Substitutions in a nanobody against a Nocardia DUF397 protein

The target is a DUF397 domain-containing protein from Nocardia: MSEAQISGETSWFKSSFSRDAATCVEVRFTRTTVLIRDSKYFHNPANPPAAQPIITIPIESWTRFLDLVLGQDVSAPGLPAVRVHPDGGATLTAENGTALTYTPAEWVAYTSGVRVGEFAAA

The starting binder is a nanobody, numbered sequentially along its chain: QVQLQESGGGLVQAGGSLRLSCAASAALTRNVTMGWYRQAPGKERAAAAAADGGGATAAADSVKGRFTISRDNAKNTVYLQMNSLKPEDTAVYYCAAIRVTRGRQRYWGQGTQVTVSS

Backbone model:
């Protein structure tokens, strides 16, 4: 399996703790931003691919976002709000109102990967 | 390139314990996350437990409290202590190293079978 993603840009990837590629937090690095999406969007075949919600975060704010995901108090321009639900799932809401909602299993898998450095920016 | 050599797999009764070891051929720097992954029949390979170079660890919910990962950077070795084993833990277990700062290259061991009989 080719893992030859260059440190500046990647294809979409998920946490190694995710057991199901169709129900996970997916992340992609570009040169200037990090993109976040929800792979379950395609569970409904009526969902148009061009309308998939994607949250973007400036690459320079990504480390601060990861700290926020792990429960640290941070602020930075372009960070989405993170609301952890009572059941352990979470909703991310970007400043422009774009929202992504994850189940407890999806969120725990993502935060486990964050904790062990799988989502670090180069 | 990194070569990974696993040991410690085998057959064990439910409730038993095993300890897996994985020796790496190159130094395990801070930018290398080491982990134990498993693949049960019909499932995708997924992490059971992982440790970064700074001492942070994570484990899959299905094994939390039962599996403990530890990492000895001086010996270039990662361990998985598996306690209270269940038949659903039956899988091929792979050691992996991920260089997160170099295009996320992933290196795999050959795998070792763990079979938990009821």
């Amino acid at each position: 399996m080719s893992e030859a993603q260059i440190s500046g840009e990647t294809s979409w990837f998920k946490s190694s703790f995710s057991r199901d590629a169709a129900t996970c937090v997916e992340v992609r690095f570009t040169r200037t931003t990090v993109l976040i999406r929800d792979s379950k969007y395609f569970h409904n075949p009526a969902n148009p691919p061009a309308a998939q919600p994607i949250i973007t975060i400036p690459i320079e704010s990504w480390t601060r976002f990861l700290d926020l995901v792990l429960g640290q108090d941070v602020s930075a321009p372009g960070l989405p709000a993170v609301r952890v639900h009572p059941d352990g799932g979470a909703t991310l809401t970007a400043e422009n109102g774009t929202a992504l909602t994850y189940t407890p299993a999806e969120w725990v898998a993502y935060t486990s990967g964050v904790r062990v450095g799988e989502f670090a920016a180069a | 390139q990194v070569q990974l050599q696993e040991s410690g797999g085998g057959l064990v009764q439910a409730g038993g314990s095993l300890r897996l070891s994985c020796a790496a051929s190159a130094a395990l720097t801070r930018n290398v996350t080491m982990g134990w992954y498993r693949q049960a029949p019909g499932k995708e390979r997924a992490a059971a437990a992982a440790a970064d170079g700074g001492g942070a660890t994570a484990a899959a919910d299905s094994v939390k409290g039962r599996f403990t990962i530890s990492r000895d950077n001086a010996k270039n070795t990662v361990y998985l202590q598996m306690n209270s084993l269940k038949p659903e833990d039956t899988a091929v277990y792979y050691c992996a190293a991920i260089r997160v700062t170099r295009g996320r290259q992933r290196y795999w061991g050959q795998g070792t079978q763990v079979t938990v009989s009821s």

All structures and binding effects here are computed predictions; none are measured.

The binder's T101, in CDR3, has no steady contact with the target. Following T101G, how does binding compare with the starting design?

Prediction: It binds better, and becomes the running best. G101 forms a backbone-to-backbone hydrogen bond with target A120. Nearby, the binder's I98 and V100 now rest on target E118, and its R102 hydrogen-bonds to the backbone of target T30. Glycine, flexible and without a side chain, probably lets the loop settle closer.

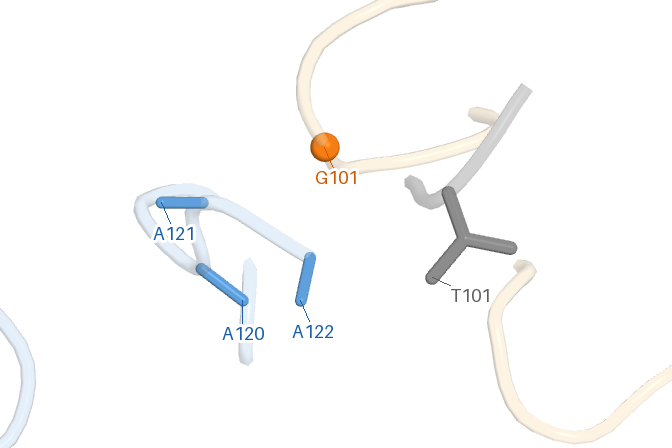
T101G beside target A120, A121 and A122, with the old side chain gray, the new orange and target residues blue. Throughout, dashed lines are the polar contacts of just the one model drawn; the discussion ignores those that don't recur across predictions.

In CDR2, the binder's T57 only grazes target R115 and V116. Is there any binding benefit from T57N?

Prediction: None; it is a liability. N57 grazes the same residues, so contacts do not explain the decline.

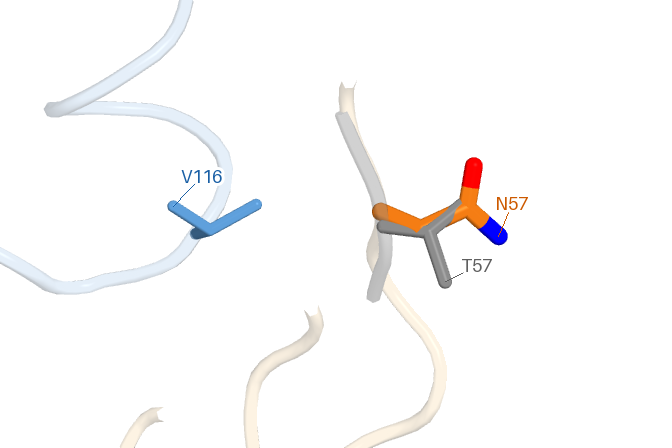
T57N near target V116.

Next door, the binder's A56 also skims target R115 and V116. Does A56R reduce affinity?

Prediction: No, affinity seems steady. R56 lies against target R115, but contact between two positive side chains may offer little net gain. A56 stays.

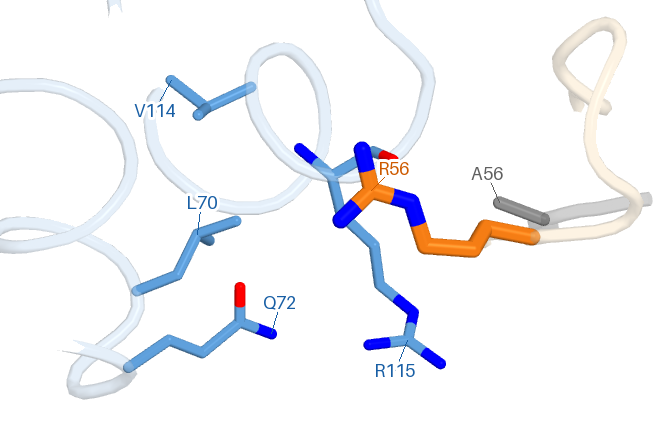
A56R with target L70, Q72, V114 and R115.

The binder's G101 holds its backbone bond to target A120. Is G101K enhancing, neutral or detrimental to affinity?

Prediction: Strongly detrimental. K101 loses that bond and merely brushes target A122. The binder's I98 leaves target E118, and its R102 loses backbone bonds to target T30 and R31. New contacts from binder A56 and R104 do not compensate. A side chain here likely keeps the loop from seating.

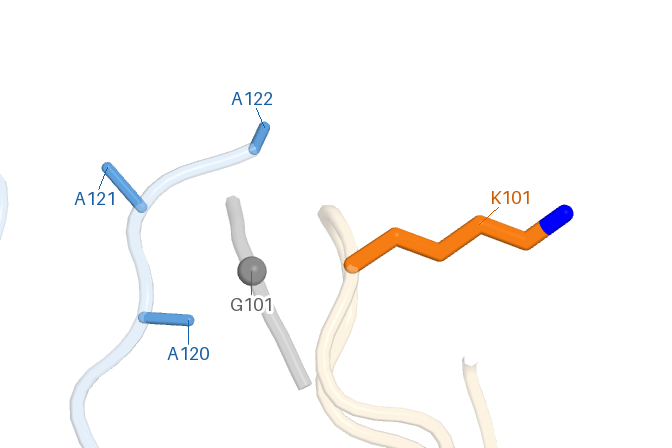
G101K with target A120, A121 and A122.

The binder's A58, in CDR2, sits against target F17 and S112. Would A58E be expected to raise or lower binding?

Prediction: Neither, most likely, so the running best stands. E58 keeps both contacts, reaches target V116, hydrogen-bonds to S112 and forms a salt bridge with R115. Meanwhile, the binder's R102 loses hold of target T30 and R31, which may offset this well-matched chemistry.

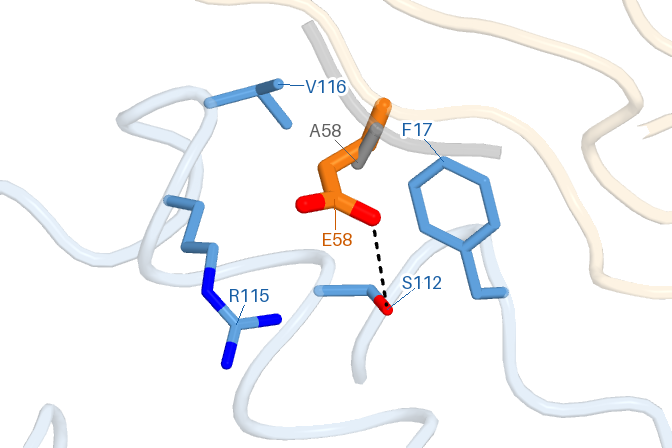
A58E among target F17, S112, R115 and V116.

The binder's T33, in CDR1, touches target V116 and hydrogen-bonds to its backbone, while A58 rests on target F17 and S112. In CDR3, G103 has no stable contact and R106 hydrogen-bonds to target S16. Does T33I/A58E/G103D/R106S leave binding intact?

Prediction: Yes, and it improves it, making this the running best. I33 trades the hydrogen bond for packing along target V116, G117 and E118. E58 again pairs with target S112 and R115, D103 hydrogen-bonds to the backbone of target G8, and S106 makes no lasting contact. The binder's R102 gains target F29 and I59, although its Y37, D52 and I98 each lose an interaction. Broader nonpolar packing may help, but no single substitution can take the credit.

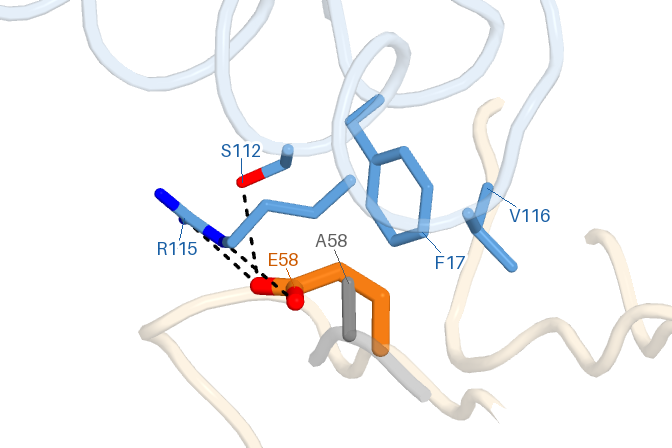
A58E in this combined variant, with target F17, S112, R115 and V116.

The binder's E58 now pairs with target R115, and G101 with A120. Its R102 spans target G8, F29, R31, I59 and A121, while its R104 touches F13 and bonds to the E118 backbone. Following E58R/G101M/R102Q/R104E, how does binding compare with the running best?

Prediction: It binds far worse. No reliable bound arrangement emerges. Plausibly, R58 repels target R115 while CDR3 suffers from losing its glycine and two arginines, but these effects cannot be separated.

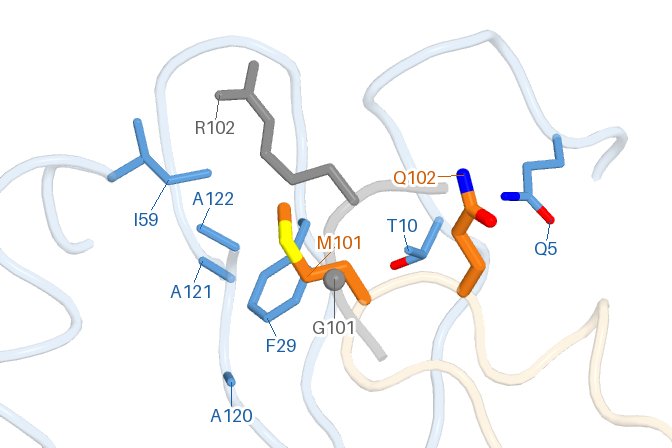
R102Q and G101M laid onto the earlier design's pose, with target Q5, T10, F29, I59, A120, A121 and A122.

In the binder's CDR2, A50 rests on target V116, D52 grazes it, and A59 grazes F17. Binder G101 bonds to target A120. Does A50D/D52V/A59S/G101N bring any benefit?

Prediction: None; it is a severe liability. The model cannot place this variant with confidence. A charge against nonpolar target V116 could be costly, as could replacing the glycine.

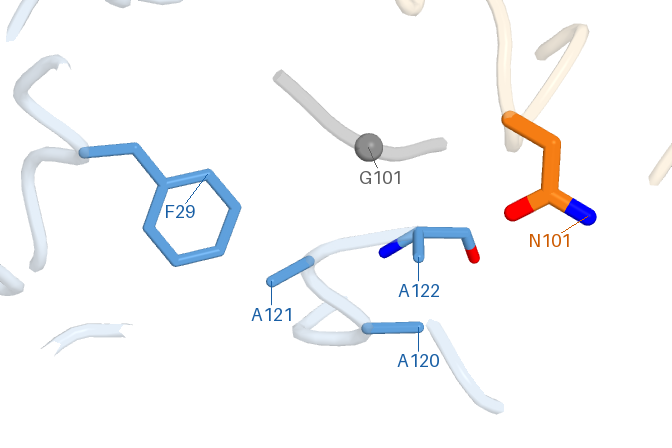
G101N laid onto the earlier design's pose, with target F29, A120, A121 and A122.

The binder's E58 engages target F17, S112, R115 and V116, while I98 has no consistent partner. Its G101 holds target A120, and its R104 holds F13 and E118. Does E58A/I98L/G101T/R104G reduce affinity?

Prediction: Yes, affinity seems to fall sharply. A58 keeps only target F17 and S112, and L98, T101 and G104 make no steady contacts. A new salt bridge from binder E44 to target K14 is no rescue. Restoring T101 undoes an earlier gain and probably contributes.

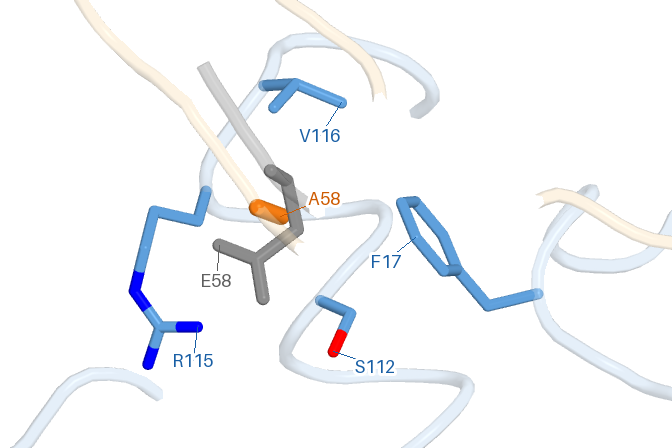
E58A with target F17, S112, R115 and V116.

The binder's A56 skims target R115 and V116, V100 rests on E118, G101 bonds to A120, and R102 reaches across F29, I59 and neighbors. Is A56L/V100R/G101I/R102E enhancing, neutral or detrimental?

Prediction: Detrimental. L56 stays peripheral and R100 just brushes target G117. I101 nestles against target F13, F29, F119 and A120, but without the backbone bond, and E102 touches only A122. The binder's D103 and R104 lose their hydrogen bonds too. The new hydrophobic packing apparently cannot replace the loop's network.

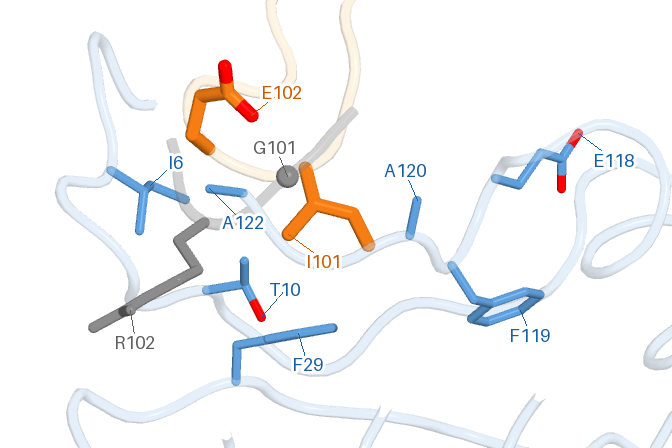
R102E and G101I with target I6, T10, F29, E118, F119, A120 and A122.

The binder's A51, in CDR2, lightly touches target V116, and A59 lightly touches F17. Its G101 and R104 bond to the target backbone at A120 and E118. Would A51F/A59L/G101P/R104I raise or lower binding?

Prediction: Lower it greatly, most likely. The binder shifts, and its R102 leaves target G8 and F29. F51 and L59 gain nothing, P101 meets target A122, and I104 grazes M1. Proline is rigid and lacks a backbone NH, so it may distort the loop, though any of the four could contribute.

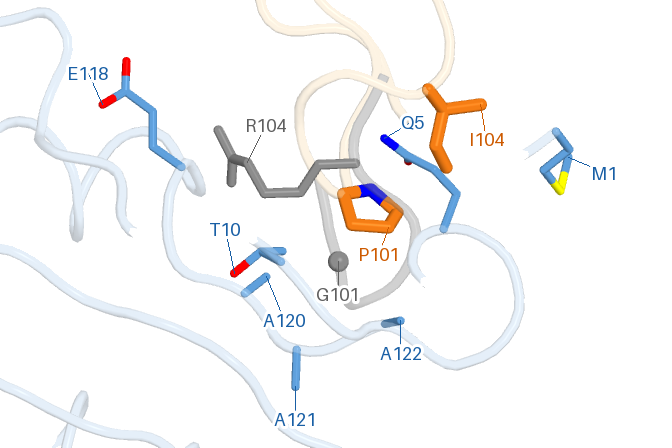
G101P and R104I with target M1, Q5, T10, E118, A120, A121 and A122.

The binder's A56 has only glancing contact with target R115 and V116. Does A56S leave binding intact?

Prediction: Yes, essentially untouched. S56 makes the same light contacts. With arginine also tolerated, this looks like a permissive edge position. A56 is kept.

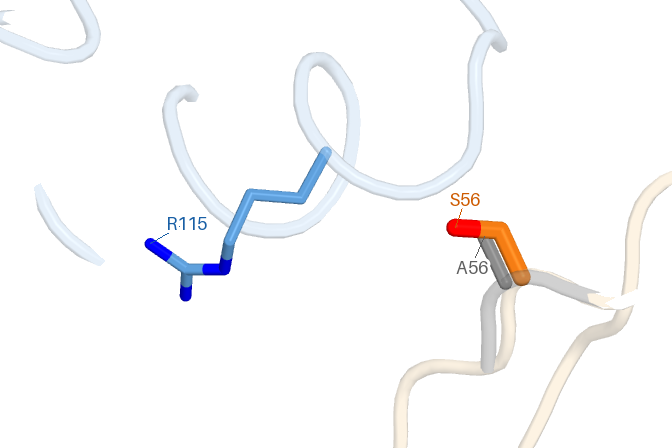
A56S near target R115.

The binder's I33 lies along target V116, G117 and E118. Following I33Y, how does binding compare with the running best?

Prediction: It binds much worse. Y33 hydrogen-bonds to target S16 and E118 but gives up V116 and G117. Binder Y37 also gains a bond to target S16, and binder R104 a salt bridge to E118, while binder E44 leaves target A21. A compact fit against V116 seems to matter more than added polar bonds.

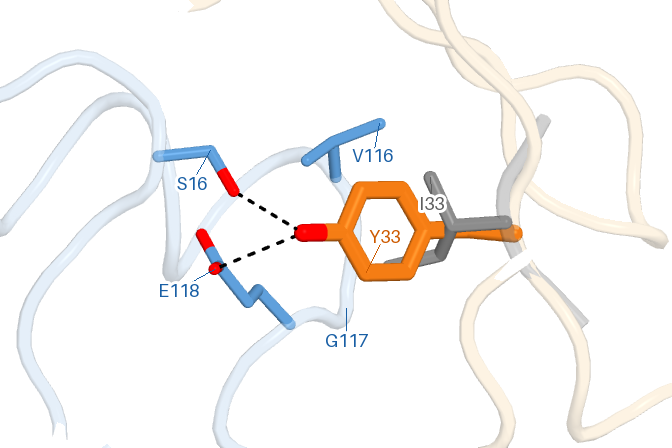
I33Y with target S16, V116, G117 and E118.

The binder's I33 covers target V116 to E118, V100 touches E118, R102 spans the F29 and I59 patch, and D103 bonds to the G8 backbone. Is anything gained from I33H/V100M/R102N/D103E?

Prediction: No, it is a major liability. No trustworthy complex is found. Histidine may fit poorly where isoleucine packs, and asparagine lacks arginine's reach, but neither is tested alone.

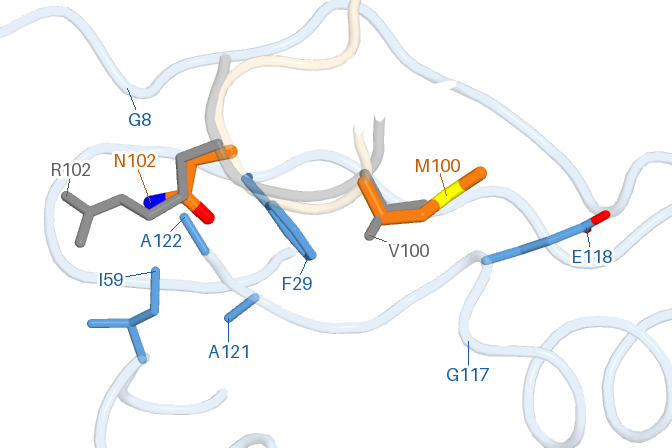
R102N and V100M laid onto the earlier design's pose, with target G8, F29, I59, G117, E118, A121 and A122.

The binder's A51 scarcely reaches target V116. Does A51Y reduce affinity?

Prediction: Yes, affinity seems to decrease. Y51 reaches target V116 no better, although binder D52 now rests on it. The contacts leave the loss unexplained.

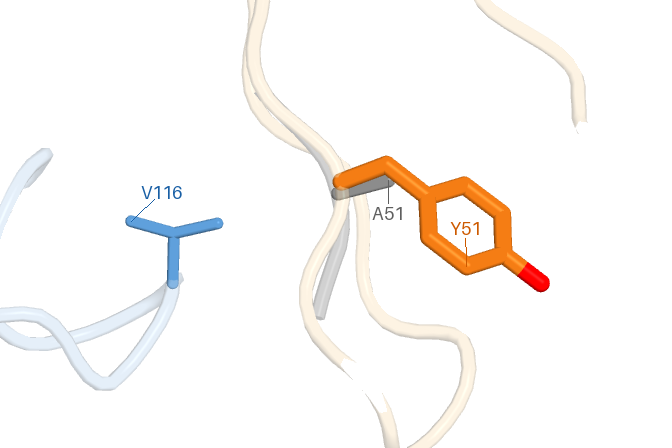
A51Y near target V116.

The binder's D52 makes only slight contact with target V116. Is D52N enhancing, neutral or detrimental?

Prediction: Neutral, so D52 remains. N52 settles against target V116 and hydrogen-bonds to its backbone, yet the extra bond may simply replace one to water.

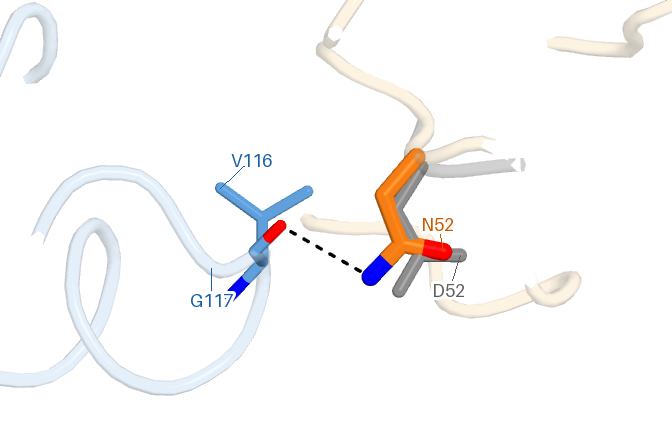
D52N with target V116 and G117.

The best design overall carries T33I/A58E/T101G/G103D/R106S. It is predicted to bind far better than the start, with moderate confidence in its interface: QVQLQESGGGLVQAGGSLRLSCAASAALTRNVIMGWYRQAPGKERAAAAAADGGGATEAADSVKGRFTISRDNAKNTVYLQMNSLKPEDTAVYYCAAIRVGRDRQSYWGQGTQVTVSS

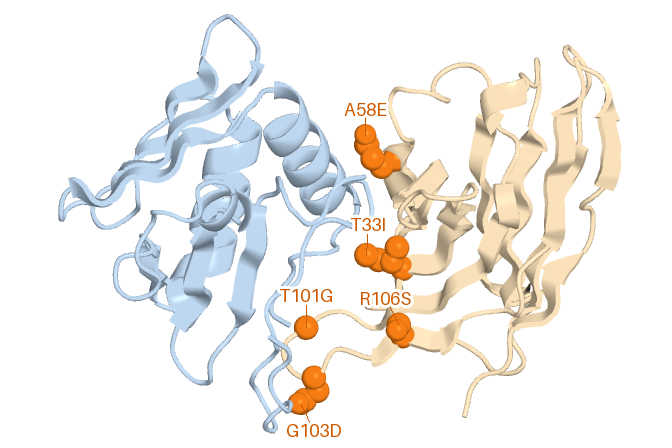
The final complex, with the target pale blue, the binder pale orange and side chains that differ from the start as orange spheres.

What does this target want from a binder? The predictions favor glycine at binder position 101 most clearly, letting the CDR3 backbone pair with target A120. Around it, they favor keeping V100 on target E118, the long R102 across F29 and I59, D103 bonded to G8, and R104 at F13 and E118, though these four are only ever changed in groups.

Against target V116, the predictions favor compact nonpolar side chains, as in the binder's I33 and A50. Binder E58 complements target S112 and R115 but brings no predicted gain alone. The framework also contributes, with Y37, E44, A46 and A47 lining the target loop from S16 to A21, although these are never varied. Binder positions 52 and 56 tolerate the single substitutions tried.

The predictions argue against a side chain at binder position 101, tyrosine at 33 or 51, and asparagine at 57. Here, preserving a close fit appears to count for more than adding hydrogen bonds or salt bridges.